# Mutational analysis of an antibody Fv designed against a RelE/ParE family toxin

Target, a type II toxin-antitoxin system RelE/ParE family toxin from Planctomycetales: MSRRVSLTDRARRQLDDAAEWWSKNRSAEQAERWADLFTQAILDLGESAQRQPRARESKSLPIELRELLFGLGKKPSHRALFAIRPDQVVVYAIRHVSQSDVGIDDL

Starting Fv: VH: QVQLVQSGAEVKKPGASVKVSCKASGYTFTSYGIHWVRQAPGQGLEYMGWISTAGGNTNYAQKFQGRVTMTRDTSISTVYMEVRRLRSDDTAVYYCATSDYEDSVWGQGTLVTVSS VL: DIVMTQSPSSLSASVGDRVTITCRASQNIFLFLHWYQHEPGKAPKLLIYAAKKLKGGVTSRFSGSGSGTDFTLTISTLQPEDFATYYCLQLISPPVTFGGGTKVDIK

Predicted complex (target, then binder):
Amino acid sequence: MSRRVSLTDRARRQLDDAAEWWSKNRSAEQAERWADLFTQAILDLGESAQRQPRARESKSLPIELRELLFGLGKKPSHRALFAIRPDQVVVYAIRHVSQSDVGIDDL
Amino acid sequence: QVQLVQSGAEVKKPGASVKVSCKASGYTFTSYGIHWVRQAPGQGLEYMGWISTAGGNTNYAQKFQGRVTMTRDTSISTVYMEVRRLRSDDTAVYYCATSDYEDSVWGQGTLVTVSS
Amino acid sequence: DIVMTQSPSSLSASVGDRVTITCRASQNIFLFLHWYQHEPGKAPKLLIYAAKKLKGGVTSRFSGSGSGTDFTLTISTLQPEDFATYYCLQLISPPVTFGGGTKVDIK
Repeated sequence: MSRRVSLTDRARRQLDDAAEWWSKNRSAEQAERWADLFTQAILDLGESAQRQPRARESKSLPIELRELLFGLGKKPSHRALFAIRPDQVVVYAIRHVSQSDVGIDDL
Repeated sequence: QVQLVQSGAEVKKPGASVKVSCKASGYTFTSYGIHWVRQAPGQGLEYMGWISTAGGNTNYAQKFQGRVTMTRDTSISTVYMEVRRLRSDDTAVYYCATSDYEDSVWGQGTLVTVSS
Repeated sequence: DIVMTQSPSSLSASVGDRVTITCRASQNIFLFLHWYQHEPGKAPKLLIYAAKKLKGGVTSRFSGSGSGTDFTLTISTLQPEDFATYYCLQLISPPVTFGGGTKVDIK
């Protein structure tokens, strides 16, 4: 059995914003491919979350935040920031890799 | 081996409350939260809410806010779901289910009949 | 709340037919969708998780497709045991919501 994986409202909006950027600036087909593969990777956290590295922000936050890096090419473009709870994985943020560090007010 | 066993059928009058139990076995109880879902006669499945078995925090569907309470007792691996101020349209089979994506496990269902 | 709209609400088909059931979400839910089969007198049975992945032990006659807001469950070769009601379910954000169901009657 794997843990439930869910997104906060903020993380869901960030994922939607990222997918919309792809659709608008590349193509609907590339947006769909990106979103499908990234959300498959996010859903796989139900089994793999404990194997993902701690996010750099984790040291300055009151929770242990981990990151999933994802990109269609050789370099990751986005990160999903999540925490592991005993009975679920919660994704708090979806960020482009070039964005500044997440603080408590961003979660 | 994973199993959810629910308490038996109940008959209640309007205005009463009912508390249905759901006992888990075959896995670490605090590793998976529990959903509650019901089905009234002739109707579709209706989501009621979820409880974290580790922390006890809950999330209820809007329709059930204020009438439903979910609790758990980790010492006996059991979740409880209580519906207060019962109405005749609360007559349904009530199910508990694990909250995993790949292998959801469901209880056998508990018929609650509300009649005057 | 994210509203899930299923169609059709019911259908009749012959053994051997290809059956298609659709589900539409009121918001982008990416791949956070499950398909359930529900037979009278039994607990619901998971068929497809993460929109497209077949649950272990489920016959390969069932398949899921789609992402975002539009999803399809397909039964490639309808069998007598497939008489049931089928539900989609979104899991991206609380509260979890079901579609209204599709009752499949065998001619």

The site spans the target's N-terminal segment (M1 to L7), a helical surface including R12, D16, D36, T39 and L43, and the turn around D87. Binder residues carry H: or L: for the heavy or light chain and are numbered sequentially along each chain; target residues have no prefix. All structures and effects described here are model predictions, untested by experiment.

## 1. L:P95L

L:P95, in CDR-L3, has no stable target contact. Judged against the starting design, L:P95L confers improved predicted binding and becomes the current lead. Leucine only grazes R4, but the backbones of L:L91, L:S93 and L:P94 gain hydrogen bonds to that arginine. Removing the proline may let the loop settle around it.

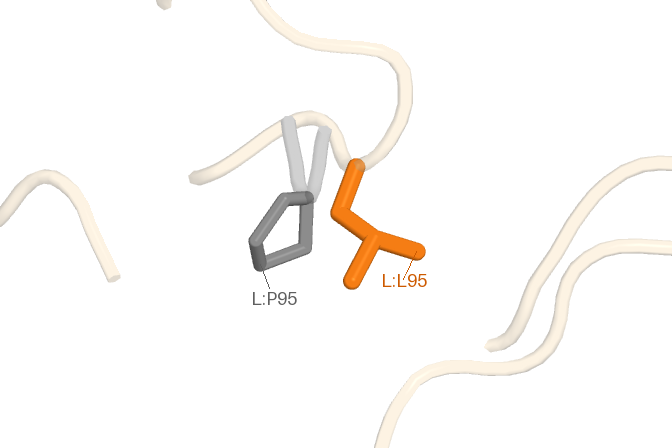
The L:P95L site, with no target residue near enough to draw; close-ups show old side chains in gray, new ones in orange and target residues in blue. The close-ups each come from a single predicted structure, whose polar contacts are dashed; the text counts only contacts that most of the models share.

## 2. H:S52H

H:S52, in CDR-H2, hydrogen-bonds to D87. Per the model, H:S52H greatly impairs recognition of the target and is dropped. Histidine rests against P86 and D87 without the hydrogen bond, and heavy-chain contacts with M1, R4 and Q88 are lost. The ring is probably too bulky for a spot that suits a small hydroxyl.

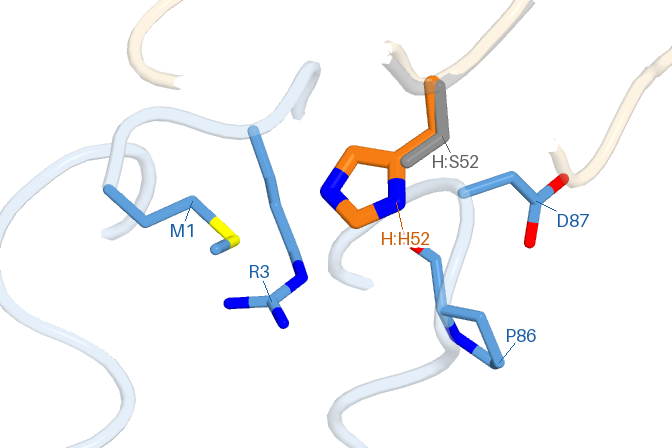
H:S52H with M1, R3, P86 and D87, the old binder superposed on the new pose.

## 3. L:I92L

L:I92, in CDR-L3, packs against L7 and R12 and shares a backbone hydrogen bond with L7. When introduced into the lead, L:I92L is predicted to impair binding severely and is not kept. Leucine retains the packing, but the backbone bond disappears, as does that from L:L91 to R4, while H:Y101 gains a hydrogen bond to Q40. The altered branching may unsettle the loop, although these contacts need not explain the whole penalty.

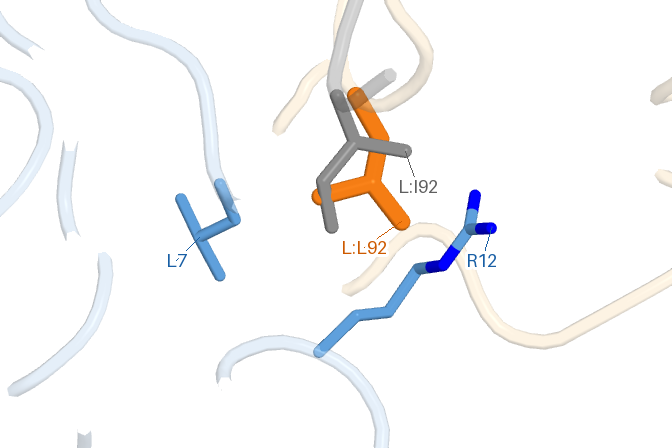
L:I92L with L7 and R12.

## 4. H:G33S

H:G33, in CDR-H1, lies at the edge of contact with D87. Relative to the current lead, H:G33S yields a poorer predicted binder and is set aside. Serine presses on D87, the H:T53 backbone loses its bond to that aspartate, and packing on S2 and R4 diminishes. Even a small side chain seems to crowd this position.

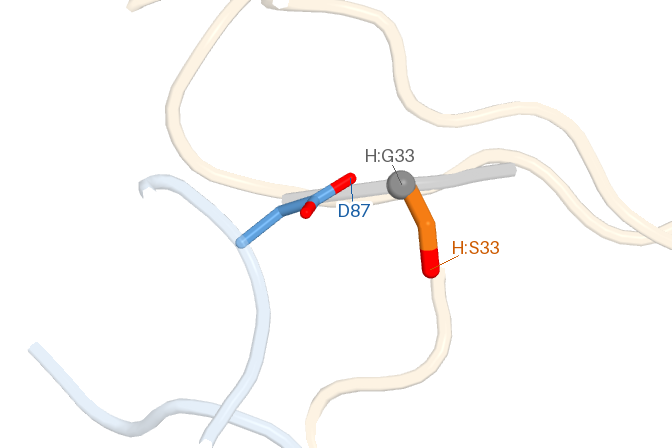
H:G33S with D87.

## 5. L:P94E

L:P94, in CDR-L3, hydrogen-bonds to R4 through its backbone. Judged against the current lead, L:P94E confers improved modelled binding and is carried forward. Glutamate makes the same backbone bond, so the contacts do not explain the gain. A negative charge near R4 and R85, or a more flexible loop, may contribute.

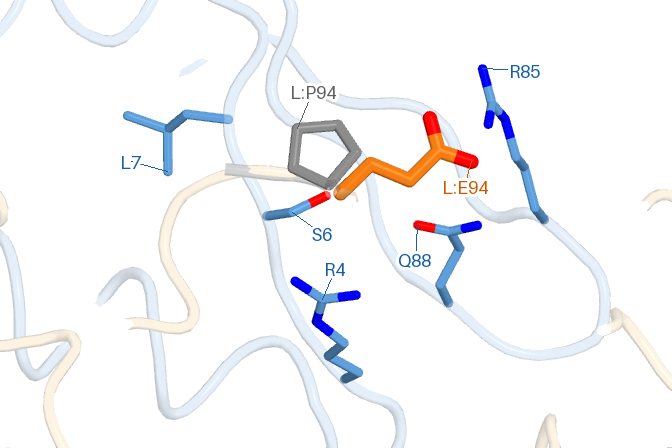
L:P94E with R4, S6, L7, R85 and Q88.

## 6. L:F32W

L:F32, in CDR-L1, packs against L7, T39 and L43. Per the model, L:F32W impairs recognition, and the lead is unchanged. Tryptophan keeps those contacts, reaches I42 and hydrogen-bonds to the V5 backbone, while L:E94 gains a salt bridge with R85. The added contacts do not account for the decline; the larger ring may strain a hydrophobic patch that phenylalanine already fills.

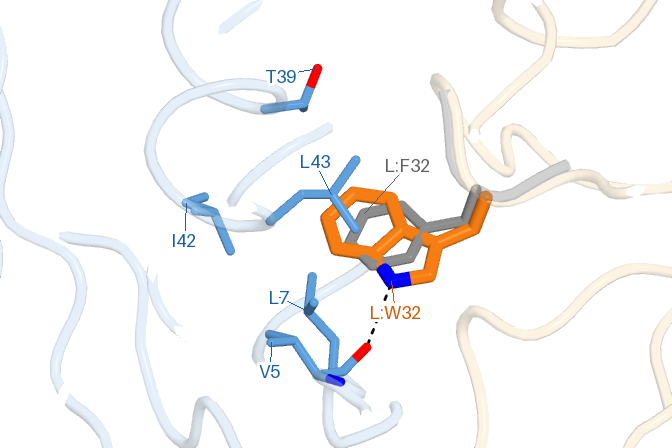
L:F32W with V5, L7, T39, I42 and L43.

## 7. H:T53N and L:F30Q

H:T53, in CDR-H2, makes a backbone hydrogen bond to D87, and L:F30, in CDR-L1, lies against L15, D16, A35 and T39. Introduced together, H:T53N and L:F30Q sharply impair predicted binding, and both are discarded. The model cannot place this variant reliably, so its contacts are unknown. Losing aromatic packing on the helices is a plausible cause, but the two effects cannot be separated.

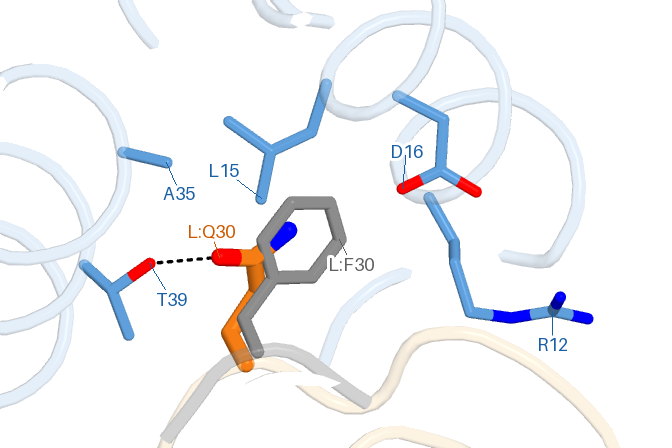
L:F30Q with R12, L15, D16, A35 and T39.

## 8. H:Y32H and H:S99I

H:Y32, in CDR-H1, packs against M1, S2 and R3 and hydrogen-bonds to the M1 backbone; H:S99, in CDR-H3, skims R4 and D87. Relative to the current lead, H:Y32H with H:S99I makes a better predicted binder, and both are retained. Histidine packs only on M1, isoleucine grazes R4, and H:E102 no longer sits near the like charge of E47. Relief of that repulsion may help, but neither mutation can be credited alone.

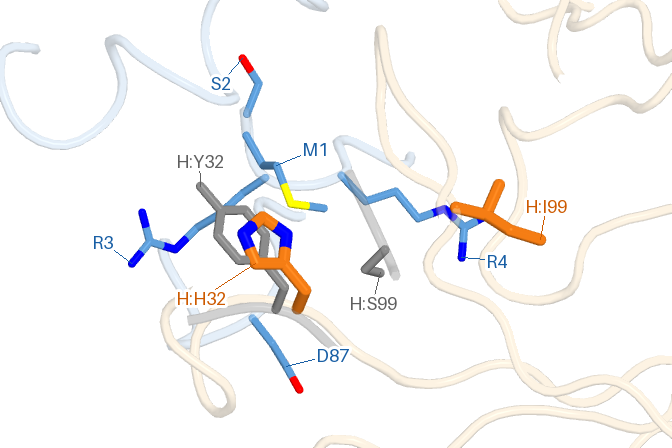
H:Y32H and H:S99I with M1, S2, R3, R4 and D87.

## 9. H:I99T

H:I99 makes only glancing contact with R4. Judged against the current lead, H:I99T confers greatly diminished predicted binding, so isoleucine stays. Threonine has no persistent target contact, although H:H32 gains a hydrogen bond to the S2 backbone and H:D103 packs on M1. These changes do not explain the loss. Isoleucine may support the shape of CDR-H3 in a way that a smaller, polar residue cannot.

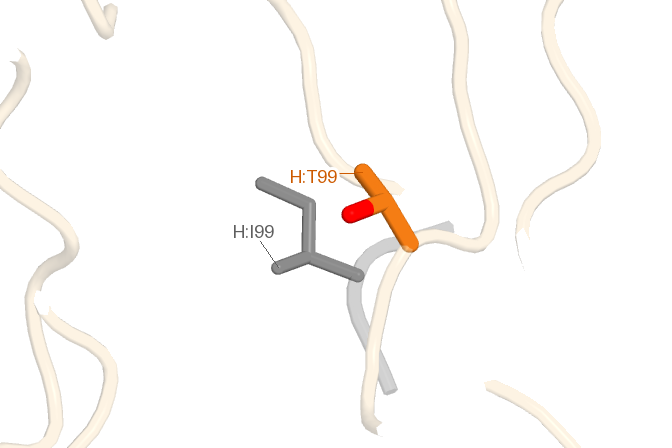
The H:I99T site, with no target residue near enough to draw.

## 10. H:E102N

H:E102, in CDR-H3, hydrogen-bonds to S2. Per the model, H:E102N leaves recognition essentially intact, and the lead keeps glutamate. Asparagine preserves the bond to S2 and adds one to E47. A neutral amide suits an acidic neighbor in principle, but the extra bond may only repay the cost of displacing water.

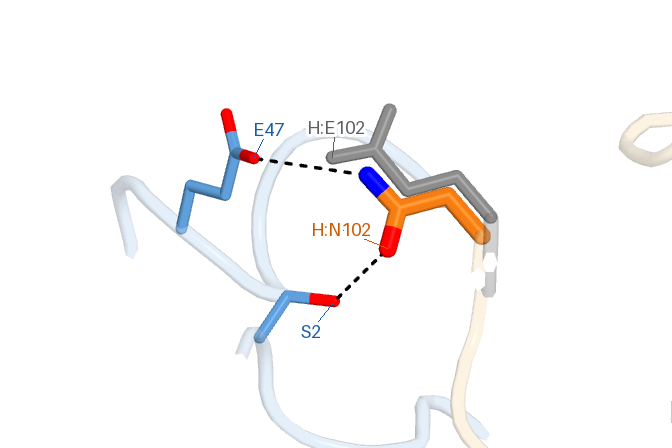
H:E102N with S2 and E47.

## 11. L:F32W

L:F32 still packs against L7, T39 and L43 in the lead that carries H:H32 and H:I99. When introduced into this background, L:F32W is predicted to impair binding severely and is rejected. Tryptophan again adds I42 and the V5 backbone bond, and H:D100 gains a bond to the R4 backbone. However, L:L31 loses T39 and H:E102 moves back near E47. The repeated penalty suggests that the larger ring disturbs the surrounding fit.

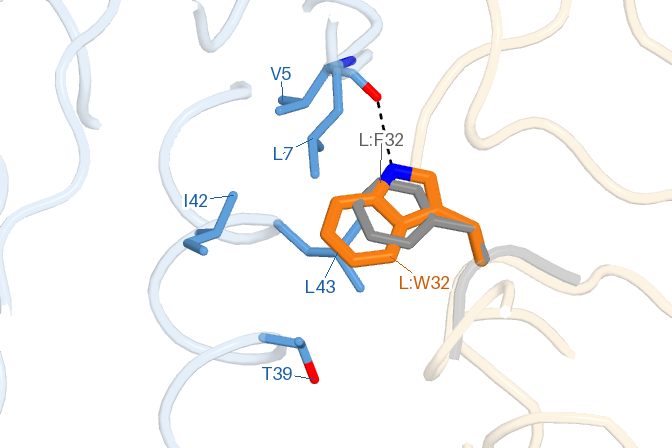
L:F32W in the later background, with V5, L7, T39, I42 and L43.

## 12. L:L91D

L:L91, in CDR-L3, hydrogen-bonds to R4 through its backbone. Relative to the current lead, L:L91D gives a roughly equivalent predicted binder and is not adopted. Aspartate keeps that bond and adds a salt bridge with R4, while H:D100 gains bonds to S2 and R4. Packing is lost between H:Y27 and M1, L:Q27 and R12, and L:L31 and T39, so gains and losses may cancel.

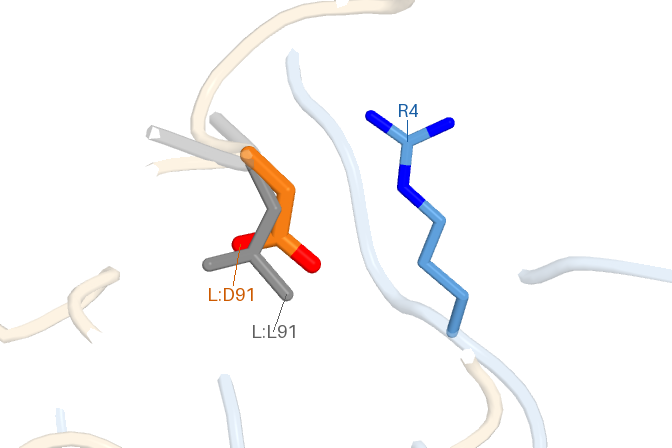
L:L91D with R4.

## 13. H:Y101A

H:Y101, in CDR-H3, packs against L43. Judged against the current lead, H:Y101A confers improved predicted binding and is carried forward. Alanine gives up that packing but forms a backbone-to-backbone hydrogen bond with R3. H:D100 now packs on R3 and bonds to the R4 backbone, and H:H32 bonds to the S2 backbone. Removing the ring probably lets the loop lie closer along the target's N-terminal segment.

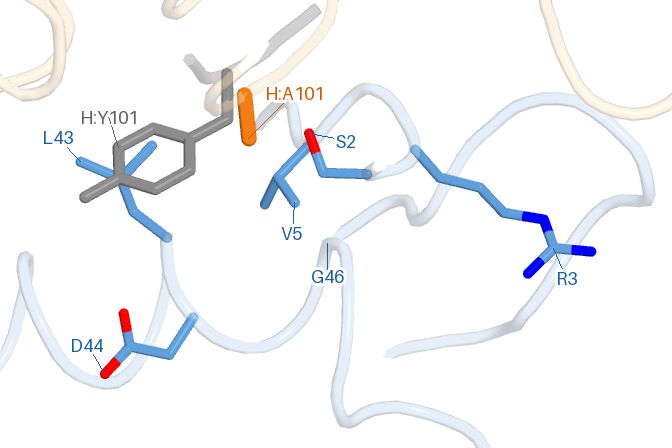
H:Y101A with S2, R3, V5, L43, D44 and G46.

## 14. H:S31R

H:S31, in CDR-H1, lightly brushes R3, P86 and D87. Per the model, H:S31R leaves recognition about the same and is not retained. Arginine packs against R3, which also brings two positive charges together. The packing may offset the repulsion, or this peripheral position may simply matter little.

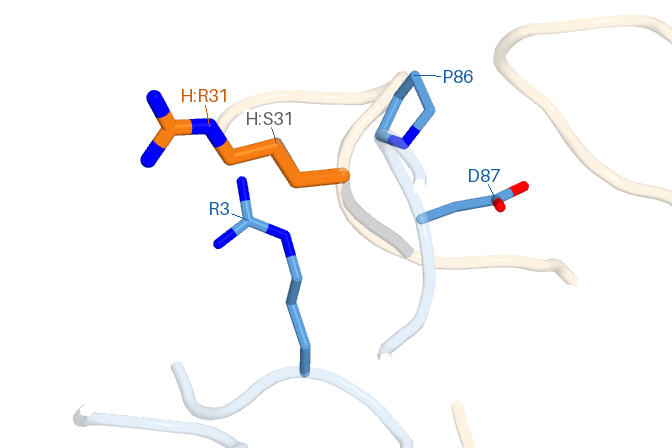
H:S31R with R3, P86 and D87.

## 15. L:I92Y

L:I92 still packs against L7 and R12 and bonds to the L7 backbone. When introduced into the lead, L:I92Y has little effect on predicted binding, and isoleucine stays. Tyrosine packs on R12 but loses L7, and contacts from L:Q27 to R12 and from L:N28 and L:F30 to D16 disappear. The contacts do not explain why this is tolerated when leucine, in an earlier lead, is not. The L7 backbone bond is lost in both, so it is unlikely to be decisive alone.

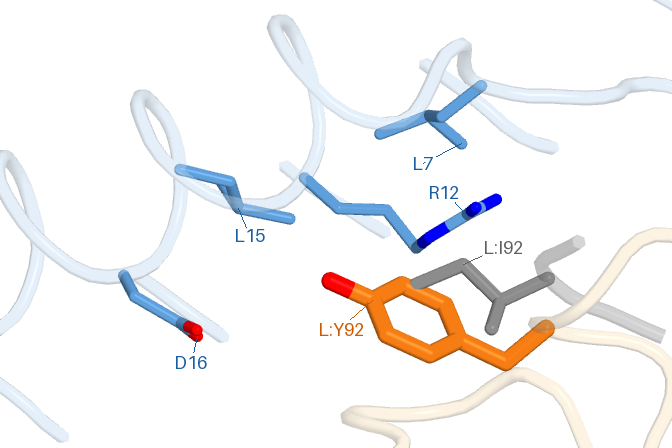
L:I92Y with L7, R12, L15 and D16.

## Final design and target preferences

The best design is variant 13, which combines L:P95L, L:P94E, H:Y32H, H:S99I and H:Y101A. It is predicted to bind far better than the starting Fv, with a confidently modelled interface.

Final Fv: VH: QVQLVQSGAEVKKPGASVKVSCKASGYTFTSHGIHWVRQAPGQGLEYMGWISTAGGNTNYAQKFQGRVTMTRDTSISTVYMEVRRLRSDDTAVYYCATIDAEDSVWGQGTLVTVSS VL: DIVMTQSPSSLSASVGDRVTITCRASQNIFLFLHWYQHEPGKAPKLLIYAAKKLKGGVTSRFSGSGSGTDFTLTISTLQPEDFATYYCLQLISELVTFGGGTKVDIK

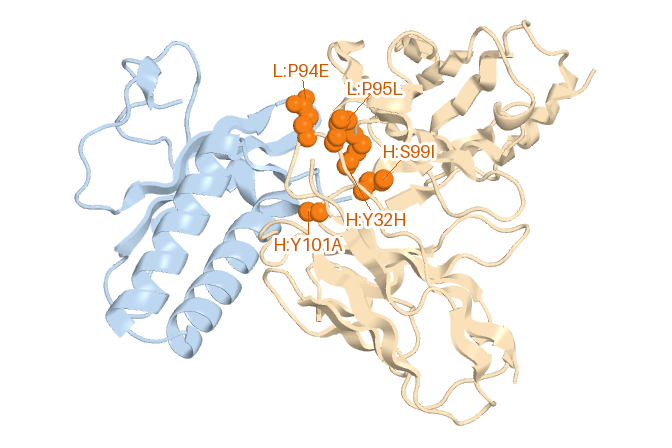
The final complex, with the target in pale blue, the binder in pale orange and side chains that differ from the start as orange spheres.

The predictions favor a binder that follows the target's N-terminal segment closely, largely through backbone hydrogen bonds. Alanine at H:101 suits this approach, with H:H32, H:D100 and H:D103 engaging residues M1 to R4. Isoleucine is preferred to threonine at H:99, and CDR-L3 fares better with L:E94 and L:L95 than with prolines.

On the helices, the modelled interface rests on phenylalanines at L:30 and L:32, though only L:32 is tested alone. Polar contacts from L:Q27 to R12, L:N28 to D16 and L:K52 to D36 surround them, while L:I92 covers L7 and R12. Near D87, the predictions favor small residues, namely glycine at H:33 and serine at H:52.

The changes to avoid are added bulk beside D87, tryptophan at L:32, leucine at L:92, threonine at H:99 and the pairing of H:T53N with L:F30Q. An extra hydrogen bond at H:102 or salt bridge at L:91 brings no clear predicted gain.